User: The target is a bacterial EboA family metabolite traffic protein, and the binder is a 69-residue minibinder.

Target sequence: MGAIISLEKINFHITDLLYNWLSQRVEKESLNWLDTKKAQIENGTNVRVFFTAFSAVPRHIGKSDLNLTSKDLETAFAARTDWSPTHWSVDQAARTLLVLSLPQRYSEQYLQTLEQVFAAADVGELVALYQALSLLPYPERLRSRAAEGVRSNMTAVFNAVALRNPYPSEYLDDIAWNQIVLKALFVGSPLHLIQGIDSRANPVLARMLVDYARERWAAKRTVSPEIWPLVEKFTSRPVIGDQ

Starting design: QELEEAFEIFIKKVEVFIEIADMFMPDDDDDDDEEDLEEMIEFFKKEAEKLIRDFEKFLKKFREERRRQ

Backbone model:
Amino acid sequence: MGAIISLEKINFHITDLLYNWLSQRVEKESLNWLDTKKAQIENGTNVRVFFTAFSAVPRHIGKSDLNLTSKDLETAFAARTDWSPTHWSVDQAARTLLVLSLPQRYSEQYLQTLEQVFAAADVGELVALYQALSLLPYPERLRSRAAEGVRSNMTAVFNAVALRNPYPSEYLDDIAWNQIVLKALFVGSPLHLIQGIDSRANPVLARMLVDYARERWAAKRTVSPEIWPLVEKFTSRPVIGDQ
Amino acid sequence: QELEEAFEIFIKKVEVFIEIADMFMPDDDDDDDEEDLEEMIEFFKKEAEKLIRDFEKFLKKFREERRRQ
């Protein structure tokens, strides 16, 4: 029987990985607080504990960098393909652990709680939630939420959904995808950090990038050289306009 | 229309705040822990401050729209 690895098994492995990283990096008292809250959230009787604990994470856990090793990053990739927590902090890891600890058996209850925490989130909380988006259950139900992150006026929130994040490439259509690439250029985010950038290249995006370049040159501004590999796949002539 | 959209967004956030606050109503007769109460108070203070900031953003848009007319 070619087993389909269940989402529960992958999710359980990810939460164990996050916990193990935190146990090596935070003080025992902080870890005990986290254990208590994780257990209360998994119990499922008091969803209010999730909201207060999620908000309180930095006060109890701190905000220091995880400083993951290359081996840790390889382990993360193996647990969820293309998961890249390179610059995650302890509070982001702890918040992700708490979100993954919510009961997931009933999709509508899980998604309602998730939408409530997104709606209530400040910028730091949004960054943690969007960075974790590709780890959450019911990914086909999260497209509208991802689009909200893409539309955010806060560059940190946009970067959390768009950079080092496999969710947009795997779940968004080409219309939404092309908007992510263009917005990254507009806000100055590096295209090479957008996972799936080469595999999702398309003719409409290529035309949009040519138009972008021509508008930049008309305004006497430079154009990121990262766009040309995405354009050249779909044209037989070089685009010339840098003067 | 941007003003109406901004107002609708703000109202949705208020509705979500009320939904979350309802979870803390006294149907749940657990032992009160002073730490849980303080975490609850800090949570609501922070959420109220977010709503005030969002409402101030809406009022700024409202004022700007009046100047254009």

How does the binder sit?

Expert: All structures and outcomes here are computed, not measured. The binder uses two helices and their connecting loop. From the first helix, V16, I20, M23 and F24 cover the target's V47, R48, F51, T52, Q116 and A119. From the second, F43 rests against the target's F51, T52 and S55, E39 pairs with its R59, and K46 and K50 reach its acidic E125.

User: The first round swaps I20L and F24M. I20 touches the target's F51 and Q116, and F24 its R48 and T52. What happens?

Expert: The pair is predicted to be neutral, so the starting design stays. L20 keeps only F51, while M24 keeps both partners and adds F51. Similar hydrophobic side chains seem to cover this patch about equally well.

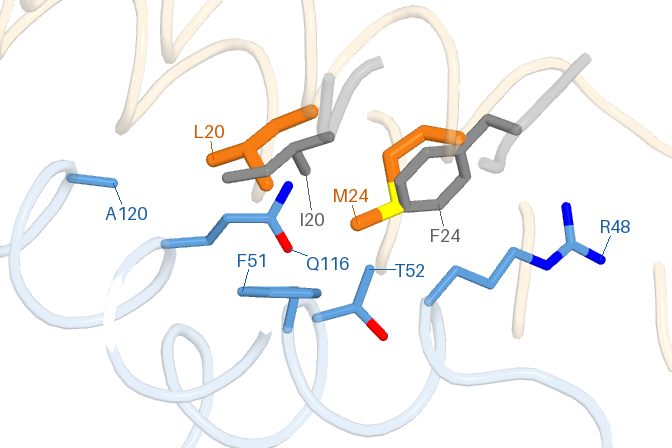
F24M and I20L near the target's R48, F51, T52 and Q116, with old side chains gray, new ones orange and target residues blue. Only one of the repeated predictions is pictured each time, with dashes for its possible hydrogen bonds; only those that persist from model to model count as bonds in the text.

User: What about I20E with K46I? K46 forms salt bridges with the target's D122 and E125, close to its R95.

Expert: A large predicted loss, with no reliable pose. Putting a charge against the target's F51 and removing those salt bridges could each be costly.

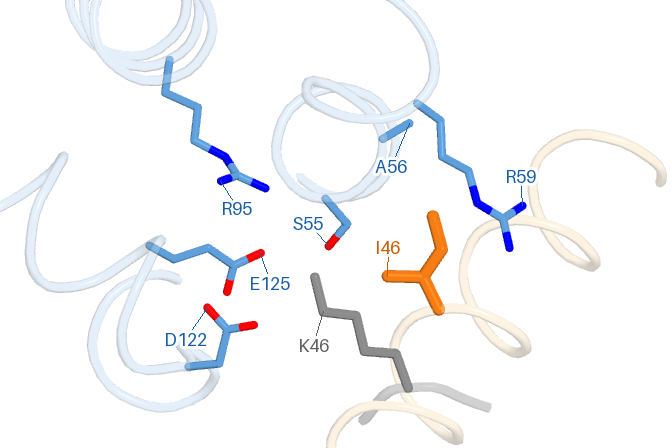
K46I beside the target's R95, D122 and E125.

User: And E19A with D28E? E19 hydrogen-bonds to the target's Q116, and D28 has no lasting contact.

Expert: Predicted affinity is essentially unchanged, and neither swap is kept. A19 only grazes Q116 and E28 stays free. The hydrogen bond looks dispensable, though a new salt bridge from the binder's D33 to the target's R48 may compensate.

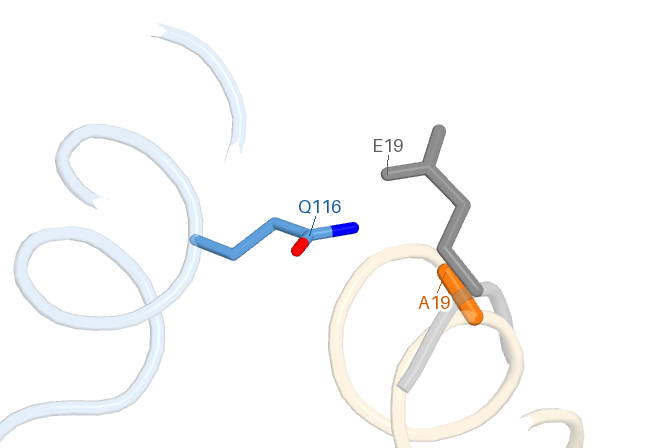
E19A beside the target's Q116.

User: Next come E42D and F43L. E42 lies against the target's R59, and F43 against its F51, T52 and S55.

Expert: The modelled interaction gets weaker, and the pose is uncertain. Both side chains shrink, and leucine may cover the target's helix less well than a broad aromatic ring.

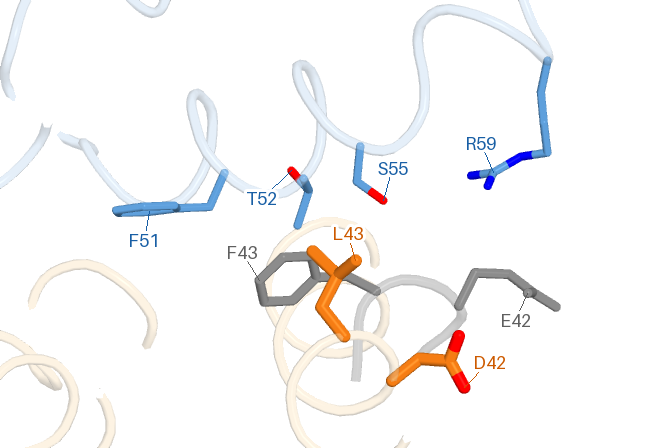
F43L and E42D laid onto the earlier pose, with the target's F51, T52, S55 and R59.

User: What of F24E with K50H? F24 meets the target's R48 and T52. K50 lies along its A120 to D122, bonding to the A120 backbone and to E125.

Expert: These are predicted to be strongly deleterious, and no dependable pose emerges. Glutamate gives up a hydrophobic surface, and histidine may fit poorly where a flexible chain lay. Either could be responsible.

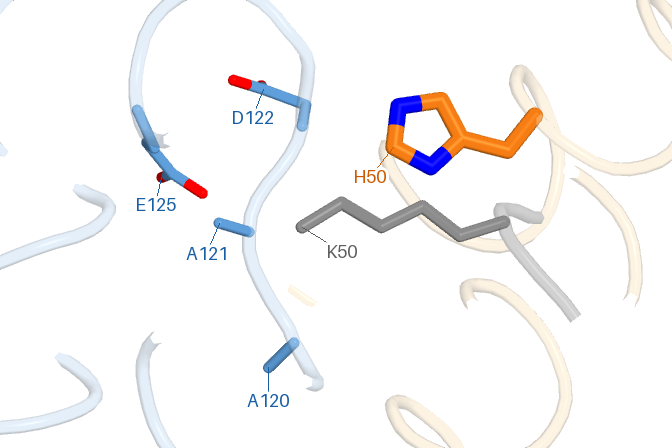
K50H near the target's A120, A121, D122 and E125.

User: How about E19Y with E35K? E19 bonds to the target's Q116, and E35 brushes its W33 and H60.

Expert: Predicted affinity decreases sharply, leaving the placement unclear. Alanine was tolerated at 19, so the lost bond is an unlikely explanation. Tyrosine's bulk, or a lysine near the target's basic residues, is more plausible.

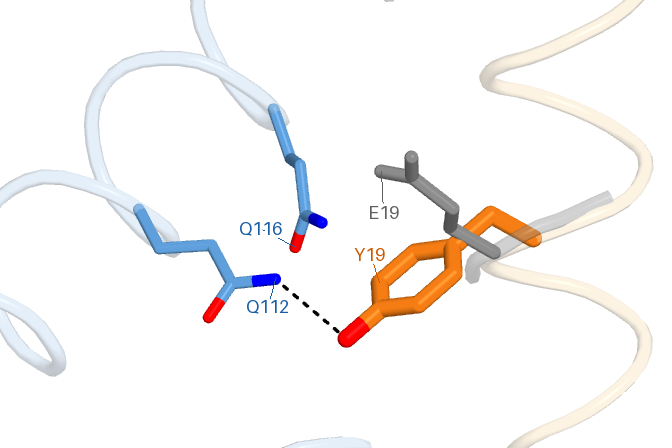
E19Y near the target's Q112 and Q116.

User: Then V16H and M23Q? V16 touches the target's Q116 and A119, and M23 its V47 and F51.

Expert: The modelled interaction gets much weaker, without a trustworthy pose. Both swaps bring polar groups into a largely hydrophobic contact, probably shedding water for little return.

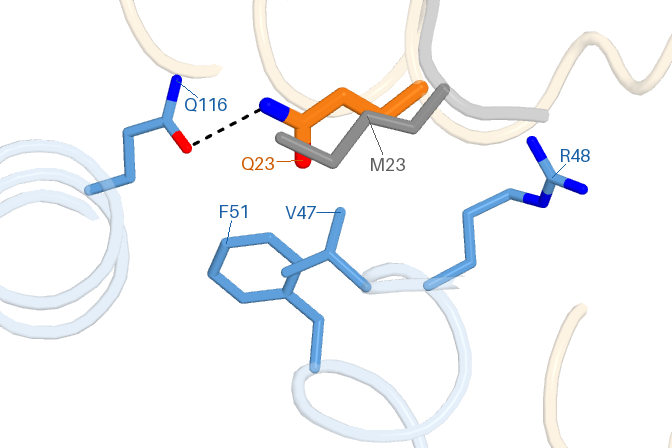
M23Q among the target's V47, R48, F51 and Q116.

User: And E47D with K50E? The binder's E47 touches the target's A120 and sits near E125, the salt-bridge partner of K50.

Expert: The predicted loss is large, and the binder has no well-defined position. A glutamate at 50 would face the target's D122 and E125, so repulsion is a likely contributor.

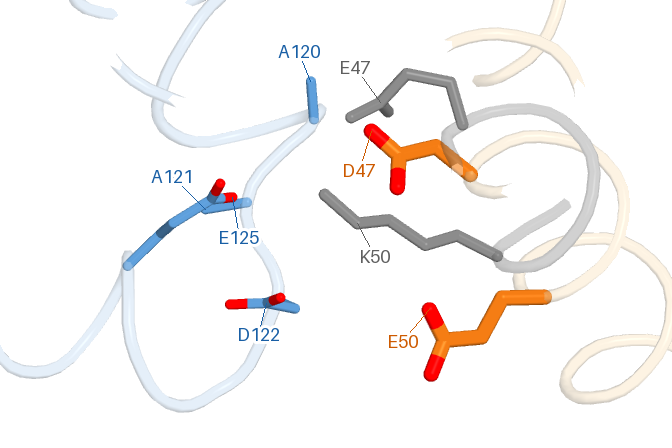
K50E and E47D laid onto the earlier pose, with the target's A120, A121, D122 and E125.

User: Now D27A with E39D. D27 has no regular partner. E39 touches the target's A56, pairs with R59 and hydrogen-bonds to H60.

Expert: A predicted gain makes this the best design so far, and both swaps carry forward. D39 keeps those contacts and also nestles against H60, while the binder's M40 reaches the target's T52. The shorter acid may let the helix settle closer, though A27, still out of contact, could contribute.

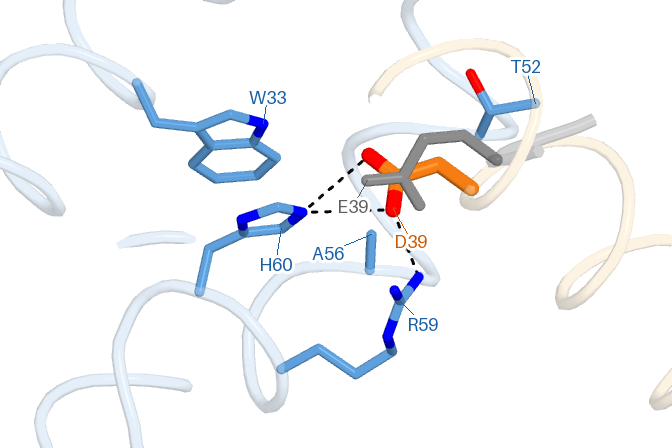
E39D with the target's T52, A56, R59 and H60.

User: What do E42A and K50L do? E42 touches the target's R59, and K50 now bonds to its backbone from A119 to A121.

Expert: Predicted affinity increases, and both join the best design so far. A42 leaves the interface, and L50 leans on the target's D122. The binder's K46 loses its bonds to the target's S55 and D122 but takes over the A120 backbone. Position 50 apparently needs no positive charge, perhaps because K46 serves this acidic patch.

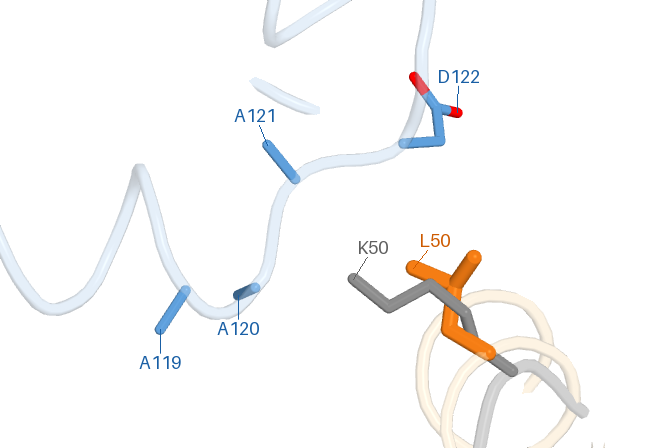
K50L beside the target's A119 to D122.

User: And I20L with E38K? I20 now touches only the target's F51, and E38 skims its R59.

Expert: The pair is predicted to be deleterious. L20 and K38 keep the same contacts, but the binder's V16 loses the target's Q116, and E35 its bond to H60. Since I20L was tolerated earlier, a positive charge near R59 is the likelier cause.

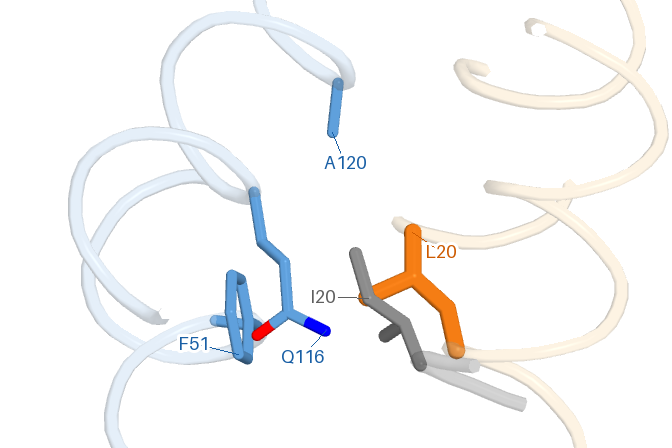
I20L near the target's F51, Q116 and A120.

User: What about V16I with F24M? V16 meets the target's Q116 and A119, and F24 its R48 and T52.

Expert: The modelled interaction gets weaker. I16 holds only A119 and M24 only R48, and the binder's E19, M23 and F43 also lose contacts. The first helix may sit less snugly.

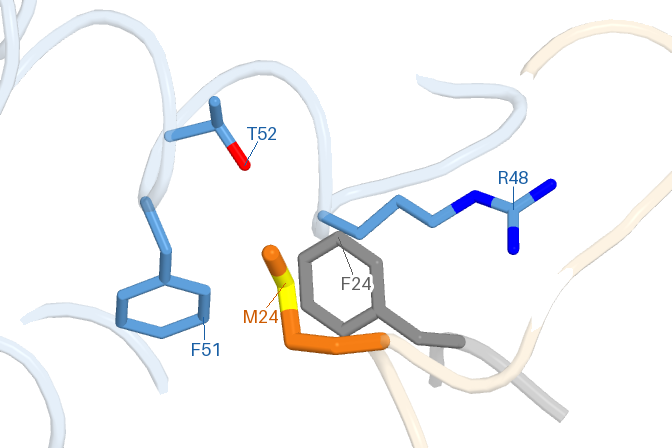
F24M with the target's R48, F51 and T52.

User: Suppose F24M comes with F62V instead, where F62 has no stable target contact?

Expert: That is a predicted loss. M24 again misses the target's T52, which it kept in the neutral first round, so methionine may be a less dependable fit. V62 stays off the target, but could affect the binder's own fold.

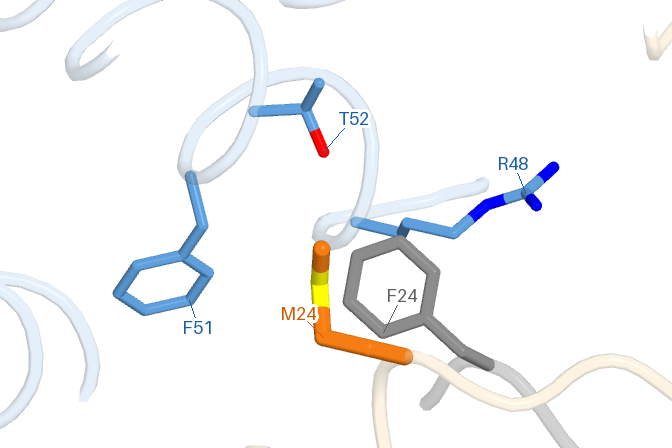
F24M beside the target's R48, F51 and T52.

User: How do F43L and E47R fare? F43 spans the target's F51, T52 and S55, and E47 touches its A120.

Expert: Predicted affinity decreases. R47 bonds to the A120 backbone and pairs with E125, but the binder's K46 loses its A120 bond and shifts to D122. L43 and F24 both let go of the target's T52. The new bonds apparently fail to offset these changes.

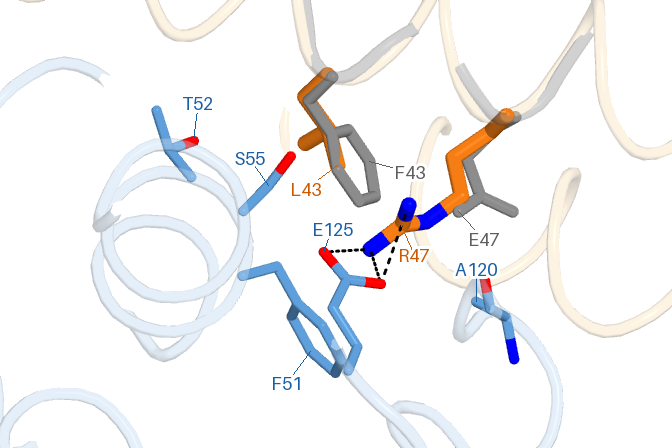
F43L and E47R with the target's F51, T52, S55, A120 and E125.

User: And I20T with F43M? Both original side chains touch the target's F51, with F43 also on T52 and S55.

Expert: The swaps are predicted to be deleterious. T20 loses steady contact, and M43 keeps F51 and S55 but drops T52. Thinner hydrophobic cover around F51 probably explains it.

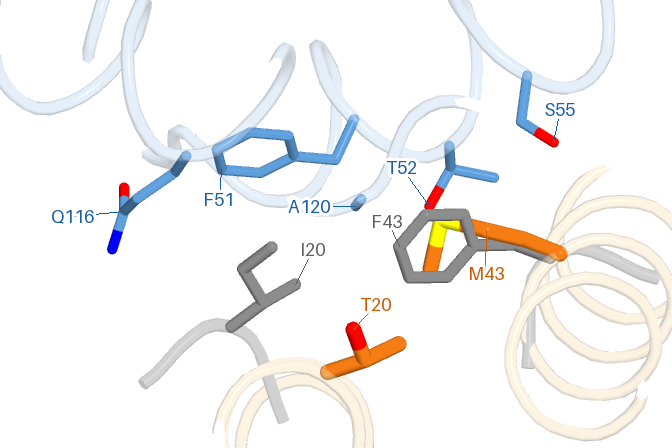
F43M and I20T near the target's F51, T52, S55 and Q116.

User: What about I20L with E35I? I20 rests on the target's F51, and E35 touches and hydrogen-bonds to its H60.

Expert: The modelled interaction gets stronger, and both are kept. L20 stays on F51, I35 moves against the target's R48, and the binder's D31 reaches the target's N46. That seemingly outweighs lost contacts, including F43 with T52. As I20L brought no gain in its other pairings, the repositioned loop is the likelier reason.

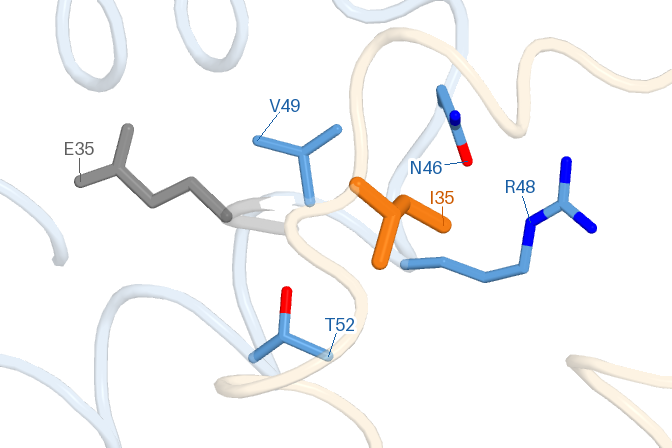
E35I with the target's N46, R48, V49 and T52, the old binder laid onto the new pose.

User: Which design comes out best, and what does this target want?

Expert: The one carrying I20L, D27A, E35I, E39D, E42A and K50L, with a large predicted gain over the start and a confidently modelled interface.

Final design: QELEEAFEIFIKKVEVFIELADMFMPADDDDDDEIDLEDMIAFFKKEAELLIRDFEKFLKKFREERRRQ

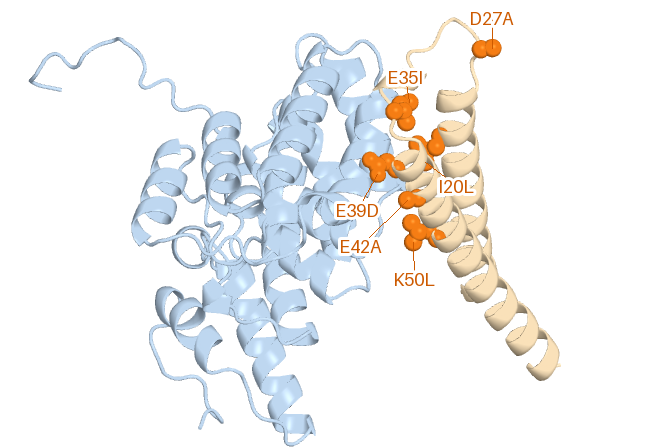
The final complex, with the target pale blue, the binder pale orange and changed side chains as orange spheres.

The predictions favor hydrophobic cover over the target's V47, R48, F51 and T52: leucine or isoleucine at binder position 20, methionine at 23, and phenylalanine at 24 and 43, with valine nearby at 16. They favor acids at 38 and 39 facing the target's R59, particularly aspartate at 39. At the target's A120 to E125 patch, they favor lysine at 46 and leucine at 50. Isoleucine suits position 35, in a loop that meets the target's N46 and R48, while 19 and 42 tolerate alanine.

The swaps came in pairs, so single-position lessons are inferences. Still, the predictions argue against polar residues in the hydrophobic patch, smaller side chains at 43, lysine at 35 or 38, tyrosine at 19, and histidine or glutamate at 50.